# Minibinder replacements on a phasin helix

The binder covered a helical stretch of a phasin family protein from Xanthomonadales, where leucine, phenylalanine and valine side chains lay among polar and charged ones. The target sequence may represent a single domain of that protein.

Target: MSDLFNSNPFASSARQFAQSALKANSLAFEGFENIVKLQLQTVENSFKSSVAFLTEAADVADLESAKTIWPKGASLVKDSSEQLYATSQQVFGQALKTSEAIGQLYRDQFQAANDSLVKVAAKAKKAAAI

Starting design: DDDDDDDEFRRLARRQFRRQSRRFLRRLRREYPYSPPPVGYVAELLSIGDKVFEKTGNPYAAQAVILAHL

In silico complex, binder last:
Amino acid sequence: MSDLFNSNPFASSARQFAQSALKANSLAFEGFENIVKLQLQTVENSFKSSVAFLTEAADVADLESAKTIWPKGASLVKDSSEQLYATSQQVFGQALKTSEAIGQLYRDQFQAANDSLVKVAAKAKKAAAI
Amino acid sequence: DDDDDDDEFRRLARRQFRRQSRRFLRRLRREYPYSPPPVGYVAELLSIGDKVFEKTGNPYAAQAVILAHL
Repeated sequence: MSDLFNSNPFASSARQFAQSALKANSLAFEGFENIVKLQLQTVENSFKSSVAFLTEAADVADLESAKTIWPKGASLVKDSSEQLYATSQQVFGQALKTSEAIGQLYRDQFQAANDSLVKVAAKAKKAAAI
Repeated sequence: DDDDDDDEFRRLARRQFRRQSRRFLRRLRREYPYSPPPVGYVAELLSIGDKVFEKTGNPYAAQAVILAHL
């Protein structure tokens, strides 16, 4: 049994997959950073727009000003909804980019493990031929 | 023997999470020097995420908790 595997082939393979998992966690954190920054930008934009609207609404002193503030409030809601949708598309795009990077990382690790198995199989075949 | 390897992996993964969190906060503070409340809130959420990671061993659970509170 132990002769079929070079010294610690299971430990070596397990260590390589653990290292790949740490790299995957790092890539996921980078994607997470970008998503947080996108959300912070959206919050900042929404805050600036809300303050501008409330400042203008606080200056409403007559019926004519009141008539103009209502369409501006409606536009604020529409523009904020459009930005939220755009941010959601950017978040989704980042999730896909991160998933692809992690997928490639594990595909590379699988190839390395397969190459190790080929070496182990070659040793086992050589040992059995004696 | 698996418990020892699992504990070592969890320590390394948590150290990496904390290092990336500190680096990220440093970048955010540089980008938002005059808007400290949003960055301060992110800092608190990252601390909560570290505690979630410590209890669950799952960095994705930590990230999900942080994102759910943004």

All structures and binding effects were evaluated computationally, and none was measured. The 70-residue binder lay against the target with three helices. Each mutant was made from, and compared with, the best design so far, called the parent. Replacements always refer to the binder.

## Q20E

The Q20E mutant seemed, in the prediction, to bind about as strongly as the parent. In helix 1, glutamate kept glutamine's hydrogen bond to target S26 and its packing on target S26 and F29. Lacking an amide donor, it lost the bond to that serine's backbone, which was apparently dispensable. Q20 was retained.

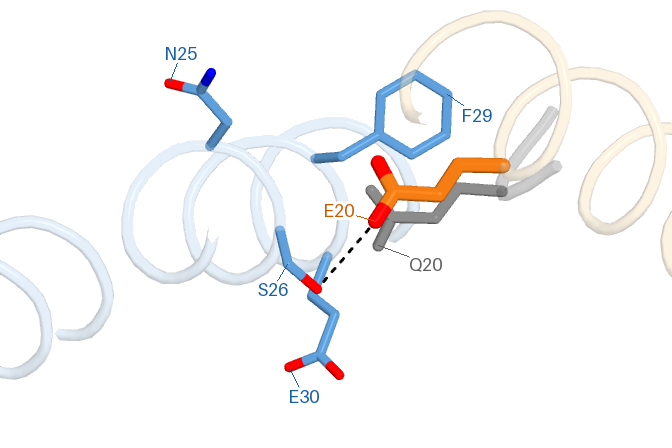
Q20E beside target S26 and F29, with the old side chain gray, the new one orange and target residues blue. Each close-up shows one of several predicted models, with close polar atoms joined by dashes; a bond that most other predictions lack is treated as absent in the text.

## F17S

My read on F17S was a large loss in predicted affinity. Binder F17, in helix 1, had packed on target F29, and with serine no reliable complex emerged. A small hydroxyl side chain probably could not replace that aromatic contact.

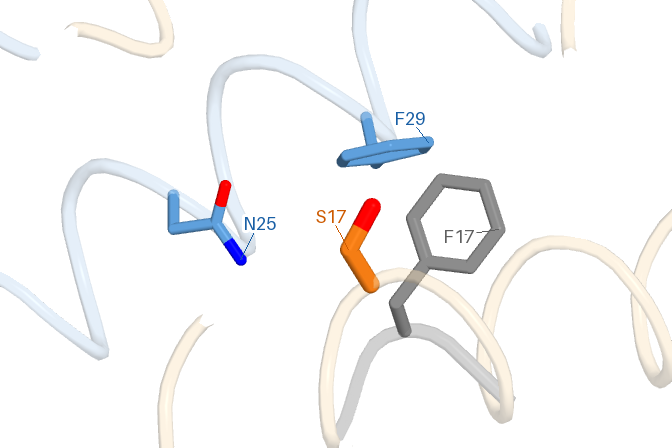
F17S with target N25 and F29.

## Q16S/F17L

Per the model, Q16S/F17L probably lowered affinity sharply. Binder Q16 had hydrogen-bonded to the backbone of target L22 and rested on target S26, while binder F17 met target F29. The mutant could not be placed with confidence. Both new side chains had less reach, but either might have been responsible.

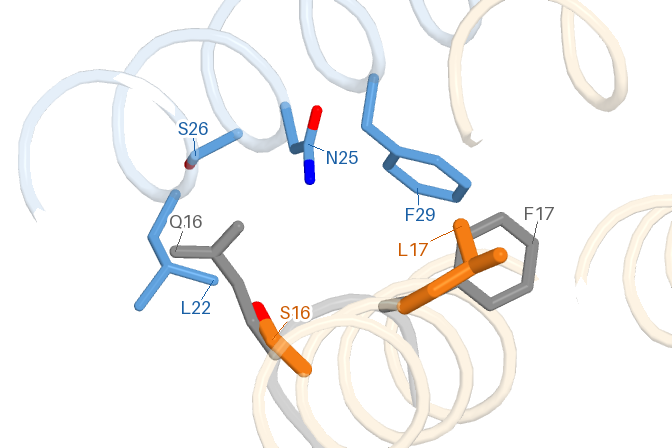
Q16S/F17L with target L22, N25, S26 and F29.

## E31D/L46H

The model's output for E31D/L46H was severely impaired binding. Binder E31 in helix 1 had formed a salt bridge with target K37, and binder L46 in helix 2 had packed on target F32. No dependable pose remained to show whether the shorter acid or the more polar ring mattered more.

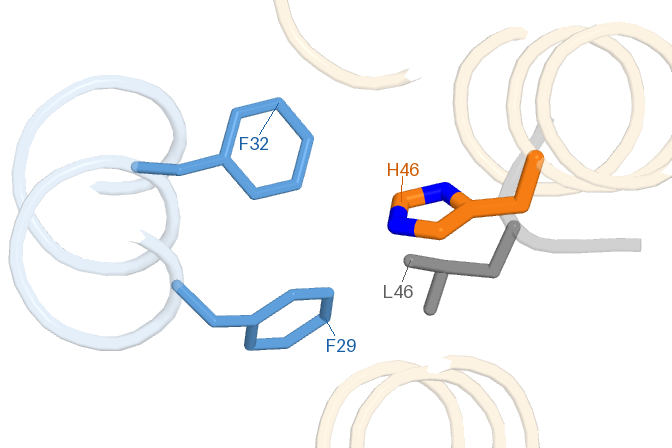
L46H with target F29 and F32.

## Q16R/R27Q

Q16R/R27Q appeared to bind less strongly than the parent in the model. R16 still packed on target L22 but lost its backbone hydrogen bond and the contact with target S26. Farther along helix 1, neutral Q27 gave up the salt bridge to target E33 and only grazed target K37. Binder Q20, L28 and V42 also lost contacts, suggesting a wider disturbance that could not be assigned to either replacement.

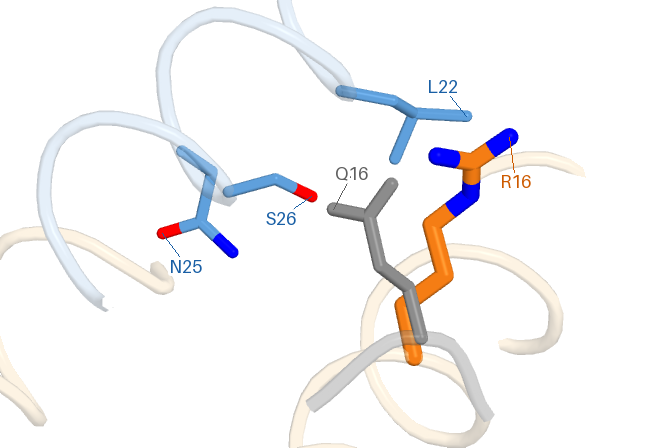
Q16R with target L22, N25 and S26.

## L67Q

I read L67Q as a probable loss in computed affinity. Both leucine and glutamine at this helix 3 position packed on target F32, so the contacts alone did not explain the result. A polar amide was plausibly a poorer partner for the phenyl ring.

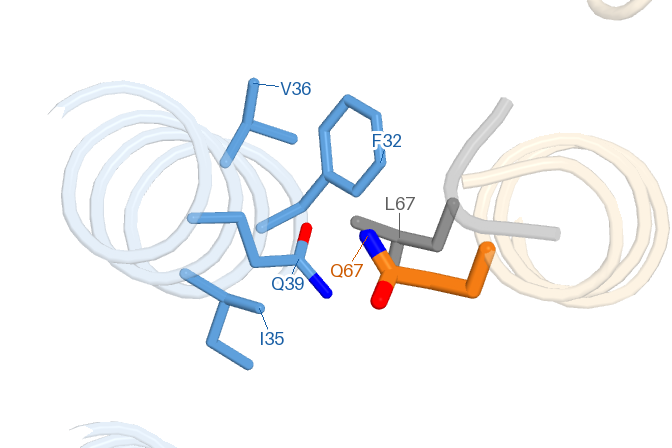
L67Q with target F32, I35, V36 and Q39.

## L12M/Q63N

According to the model, L12M/Q63N probably cut affinity heavily. In helix 1, M12 only brushed target L22, where leucine had packed. In helix 3, the shorter N63 left target F32 and lay loosely by target A28 and F29. Binder F24 and L46 found new aromatic partners, but binder L28 and V42 lost packing and binder R27 neared the like-charged target K37. The pair seemed to shift the whole interface.

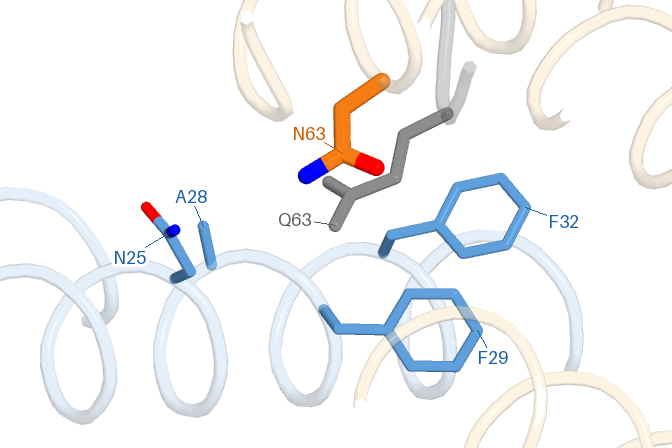
Q63N with target N25, A28, F29 and F32.

## A13Y/Y32D

For A13Y/Y32D, the model returned weaker binding. Y13 in helix 1 packed on target A21, L22 and N25, where alanine had scarcely reached, but binder F9 lost target A21 and L22. The tyrosine may have displaced its neighbor. In the loop, D32 gave up tyrosine's light contacts with target K37, L40, Q41 and E44. Neither effect was isolated.

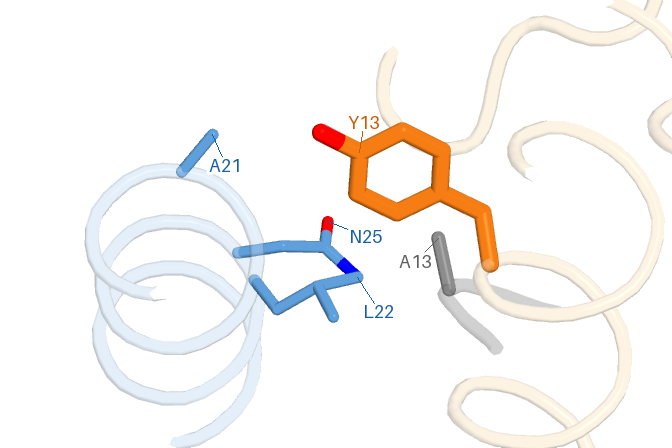
A13Y with target A21, L22 and N25.

## L46K

The L46K mutant was predicted to bind far less strongly than the parent. Leucine had packed on target F32, and lysine left no trustworthy pose. Burying a charge beside that ring was probably costly. A need for nonpolar packing here would also fit the earlier mutant carrying H46.

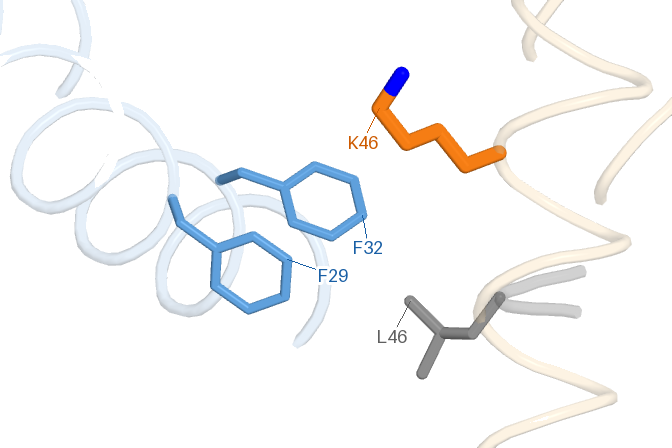
L46K laid onto the parent's pose, with target F29 and F32.

## Q16W

My reading of Q16W was a steep drop in modelled affinity. Tryptophan packed on target N25, S26 and F29 but lost glutamine's hydrogen bond to the target L22 backbone. Binder F9 came off target A21 and L22, and binder R27 approached target K37. A new hydrogen bond from binder S35 to target E44 did not compensate. The bulky ring probably unseated helix 1.

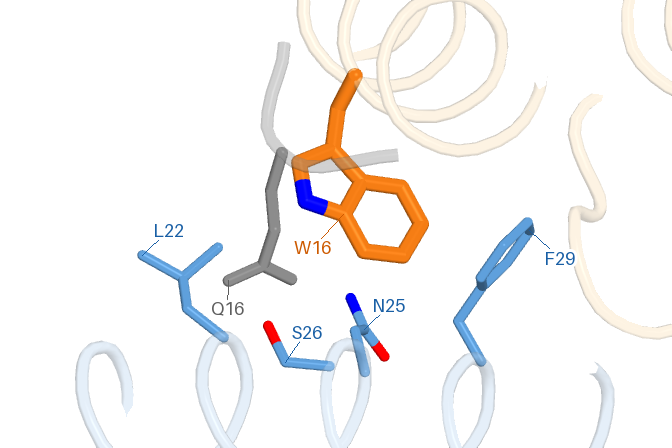
Q16W with target L22, N25, S26 and F29.

## P59D

Per the model, P59D likely reduced affinity. Aspartate in helix 3 packed on target N25 just as proline had, leaving the loss unexplained by contacts. Proline's rigidity or lack of charge may have mattered.

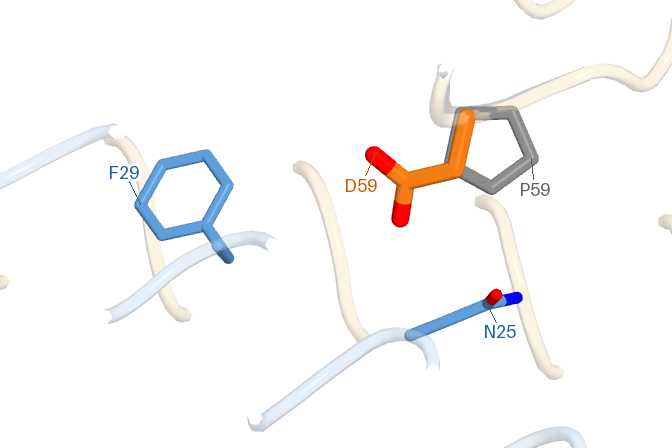
P59D with target N25 and F29.

## S21N/Y60R

The computed result for S21N/Y60R was impaired binding. N21 in helix 1 packed on target F29, which serine had only skimmed. However, R60 in helix 3 held no lasting contact, whereas tyrosine had hydrogen-bonded to target N25 and packed on target A28. Binder Q20 and L28 also lost contacts. Removing the tyrosine was a plausible cause, though it was not tested alone.

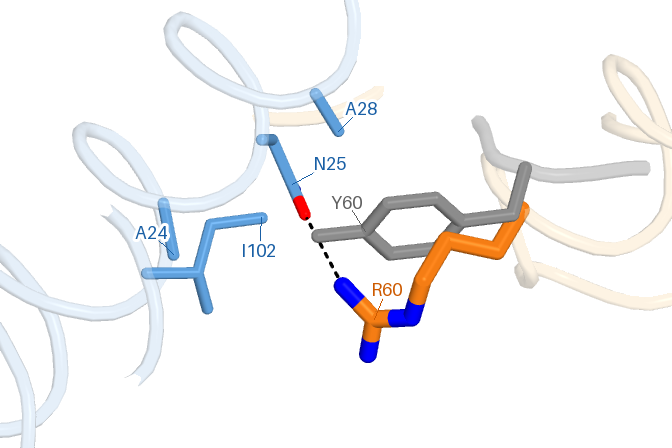
Y60R with target A24, N25, A28 and I102.

## P38L

The P38L mutant seemed to bind more strongly than the parent in the prediction. Proline in helix 2 had hardly reached target L40, while leucine packed on target L40 and V43. The longer nonpolar side chain probably covered hydrophobic surface that had been left open. This mutant became the parent.

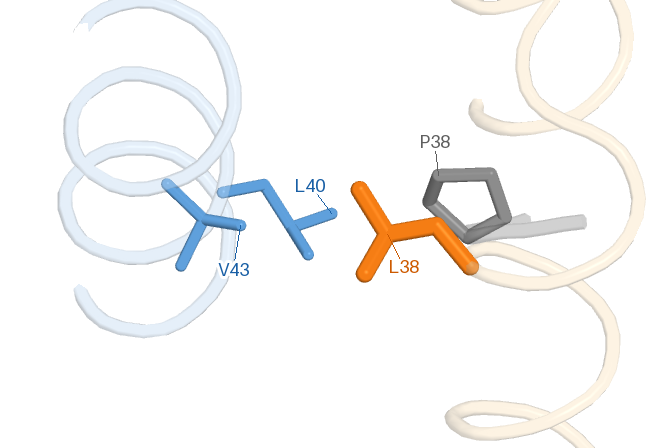
P38L with target L40 and V43.

## R27K

My read on R27K was probably no real difference in predicted affinity. Arginine had formed a salt bridge with target E33, whereas lysine made no persistent contact. That bridge therefore seemed to contribute little, and the parent was kept.

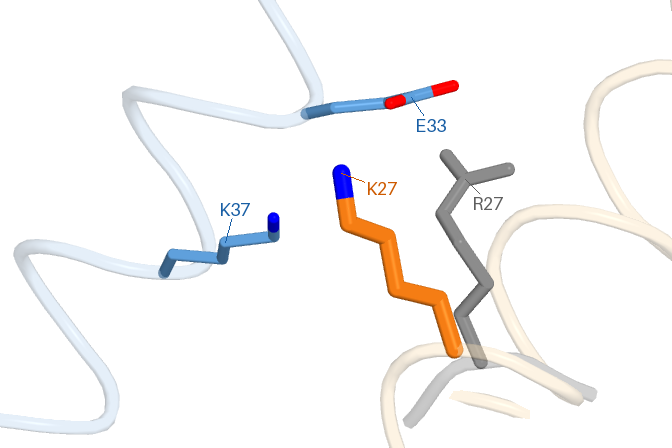
R27K with target E33 and K37.

## F24V

In the model, F24V probably lowered affinity by a wide margin. Phenylalanine in helix 1 had spanned target E33, V36 and K37, but valine reached only target F29 and E33. Binder Q16, Q20 and L28 lost contacts, although binder Y32 gained some with target K37 and Q41. The short, branched side chain likely left this central site underfilled.

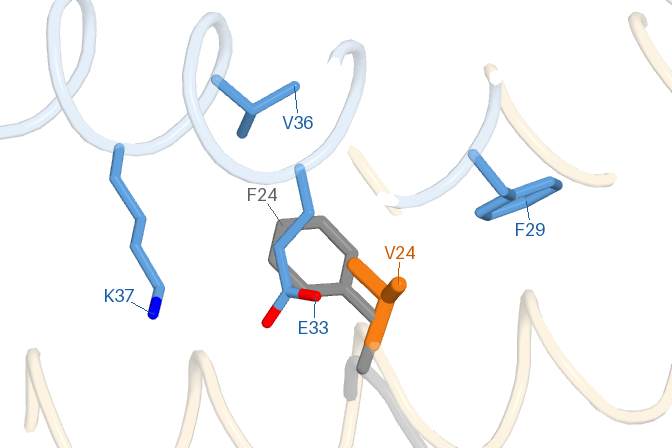
F24V with target F29, E33, V36 and K37.

## F24M

The model's output for F24M was essentially unaltered binding. Methionine lost target K37 but kept target E33 and V36 and added target F29 and F32. Binder Y32 also gained hydrogen bonds to target Q41 and the target K37 backbone. Set beside valine, this suggested that hydrophobic reach mattered more than aromaticity. F24 stayed.

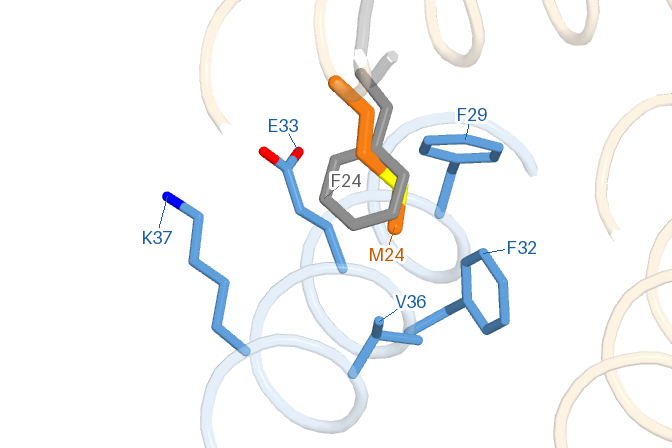
F24M with target F29, F32, E33, V36 and K37.

## Y32F/Y34E

Y32F/Y34E was predicted to bind more strongly than the parent. In the loop, binder Y32 had packed on target L40 and E44, and binder F32 now packed on target L40 and Q41. E34 formed a salt bridge with target K48, where tyrosine had made no stable contact. Binder L67 lost a contact with target I35. The charge pair and the less polar ring could each have helped, and both were carried into the new parent.

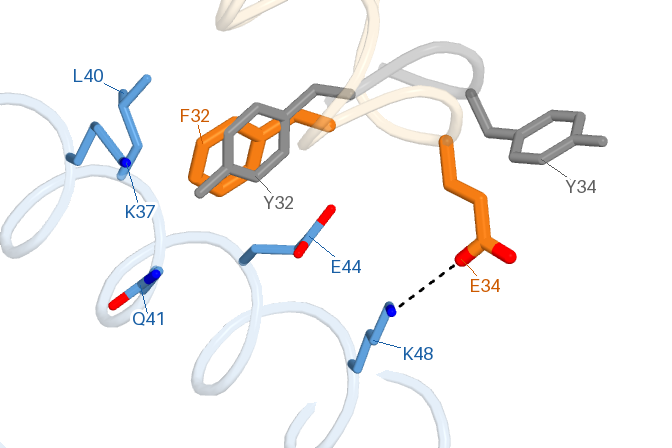
Y32F/Y34E with target K37, L40, Q41, E44 and K48.

## R27K/I66V

I read R27K/I66V as making little difference to computed affinity. This time lysine preserved the salt bridge with target E33, and the smaller V66 in helix 3 still packed on target F32. Both replacements conserved the original chemistry, and neither was carried forward.

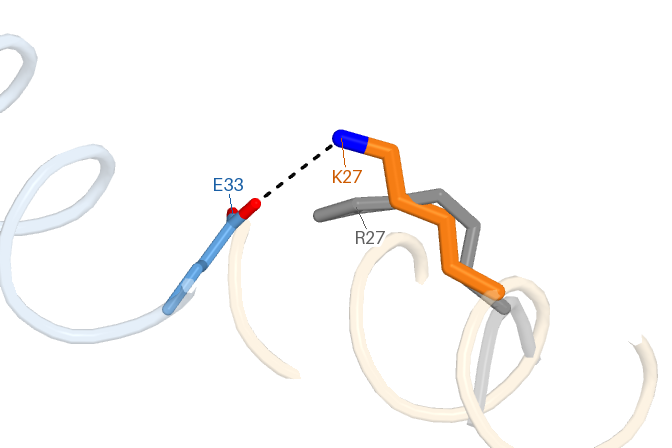
R27K with target E33.

## The resulting design

The best design combined P38L with Y32F/Y34E. It had a confidently modelled interface and was predicted to bind far better than the starting design. In this complex, binder L38 packed on target V43, and binder S35 hydrogen-bonded to target E44.

Final sequence: DDDDDDDEFRRLARRQFRRQSRRFLRRLRREFPESPPLVGYVAELLSIGDKVFEKTGNPYAAQAVILAHL

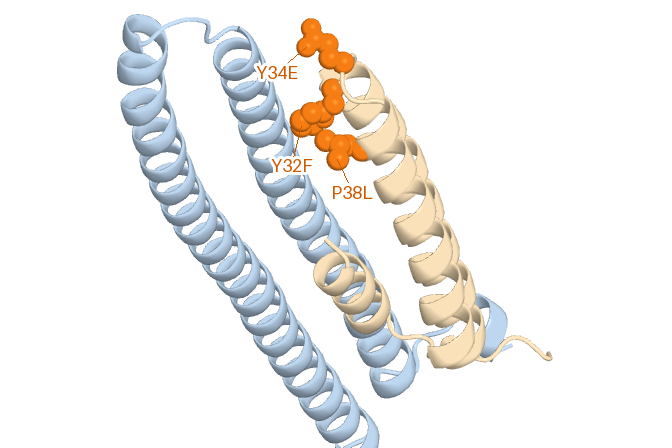
The final complex, with the target pale blue, the binder pale orange and side chains that differ from the start as orange spheres.

## What this target wants from a binder

The predictions favored substantial nonpolar side chains along the target's hydrophobic face. They supported phenylalanine at binder position 17 against target F29, leucines at binder 46 and 67 against target F32, and phenylalanine or methionine at binder 24 reaching target V36. Shrinking binder 17 or 24, or making binder 46 or 67 polar, was disfavored.

Near target L22 and N25, the predictions favored keeping binder Q16, with its backbone hydrogen bond, and binder P59. Binder L12, Y60 and Q63 also seemed worth keeping, though they were changed only in pairs. Extra bulk at binder 13 or 16 coincided with binder F9 losing its packing and with weaker predicted binding. Binder 20 tolerated glutamate, 27 lysine and 66 valine, without gain.

The predicted gains came at the other end of the site, from leucine at binder 38 near target L40 and V43, and jointly from phenylalanine at binder 32 by target L40 and glutamate at binder 34 facing target K48. Overall, the predictions favored preserving the central packing and extending it toward this edge, with complementary charge at the rim.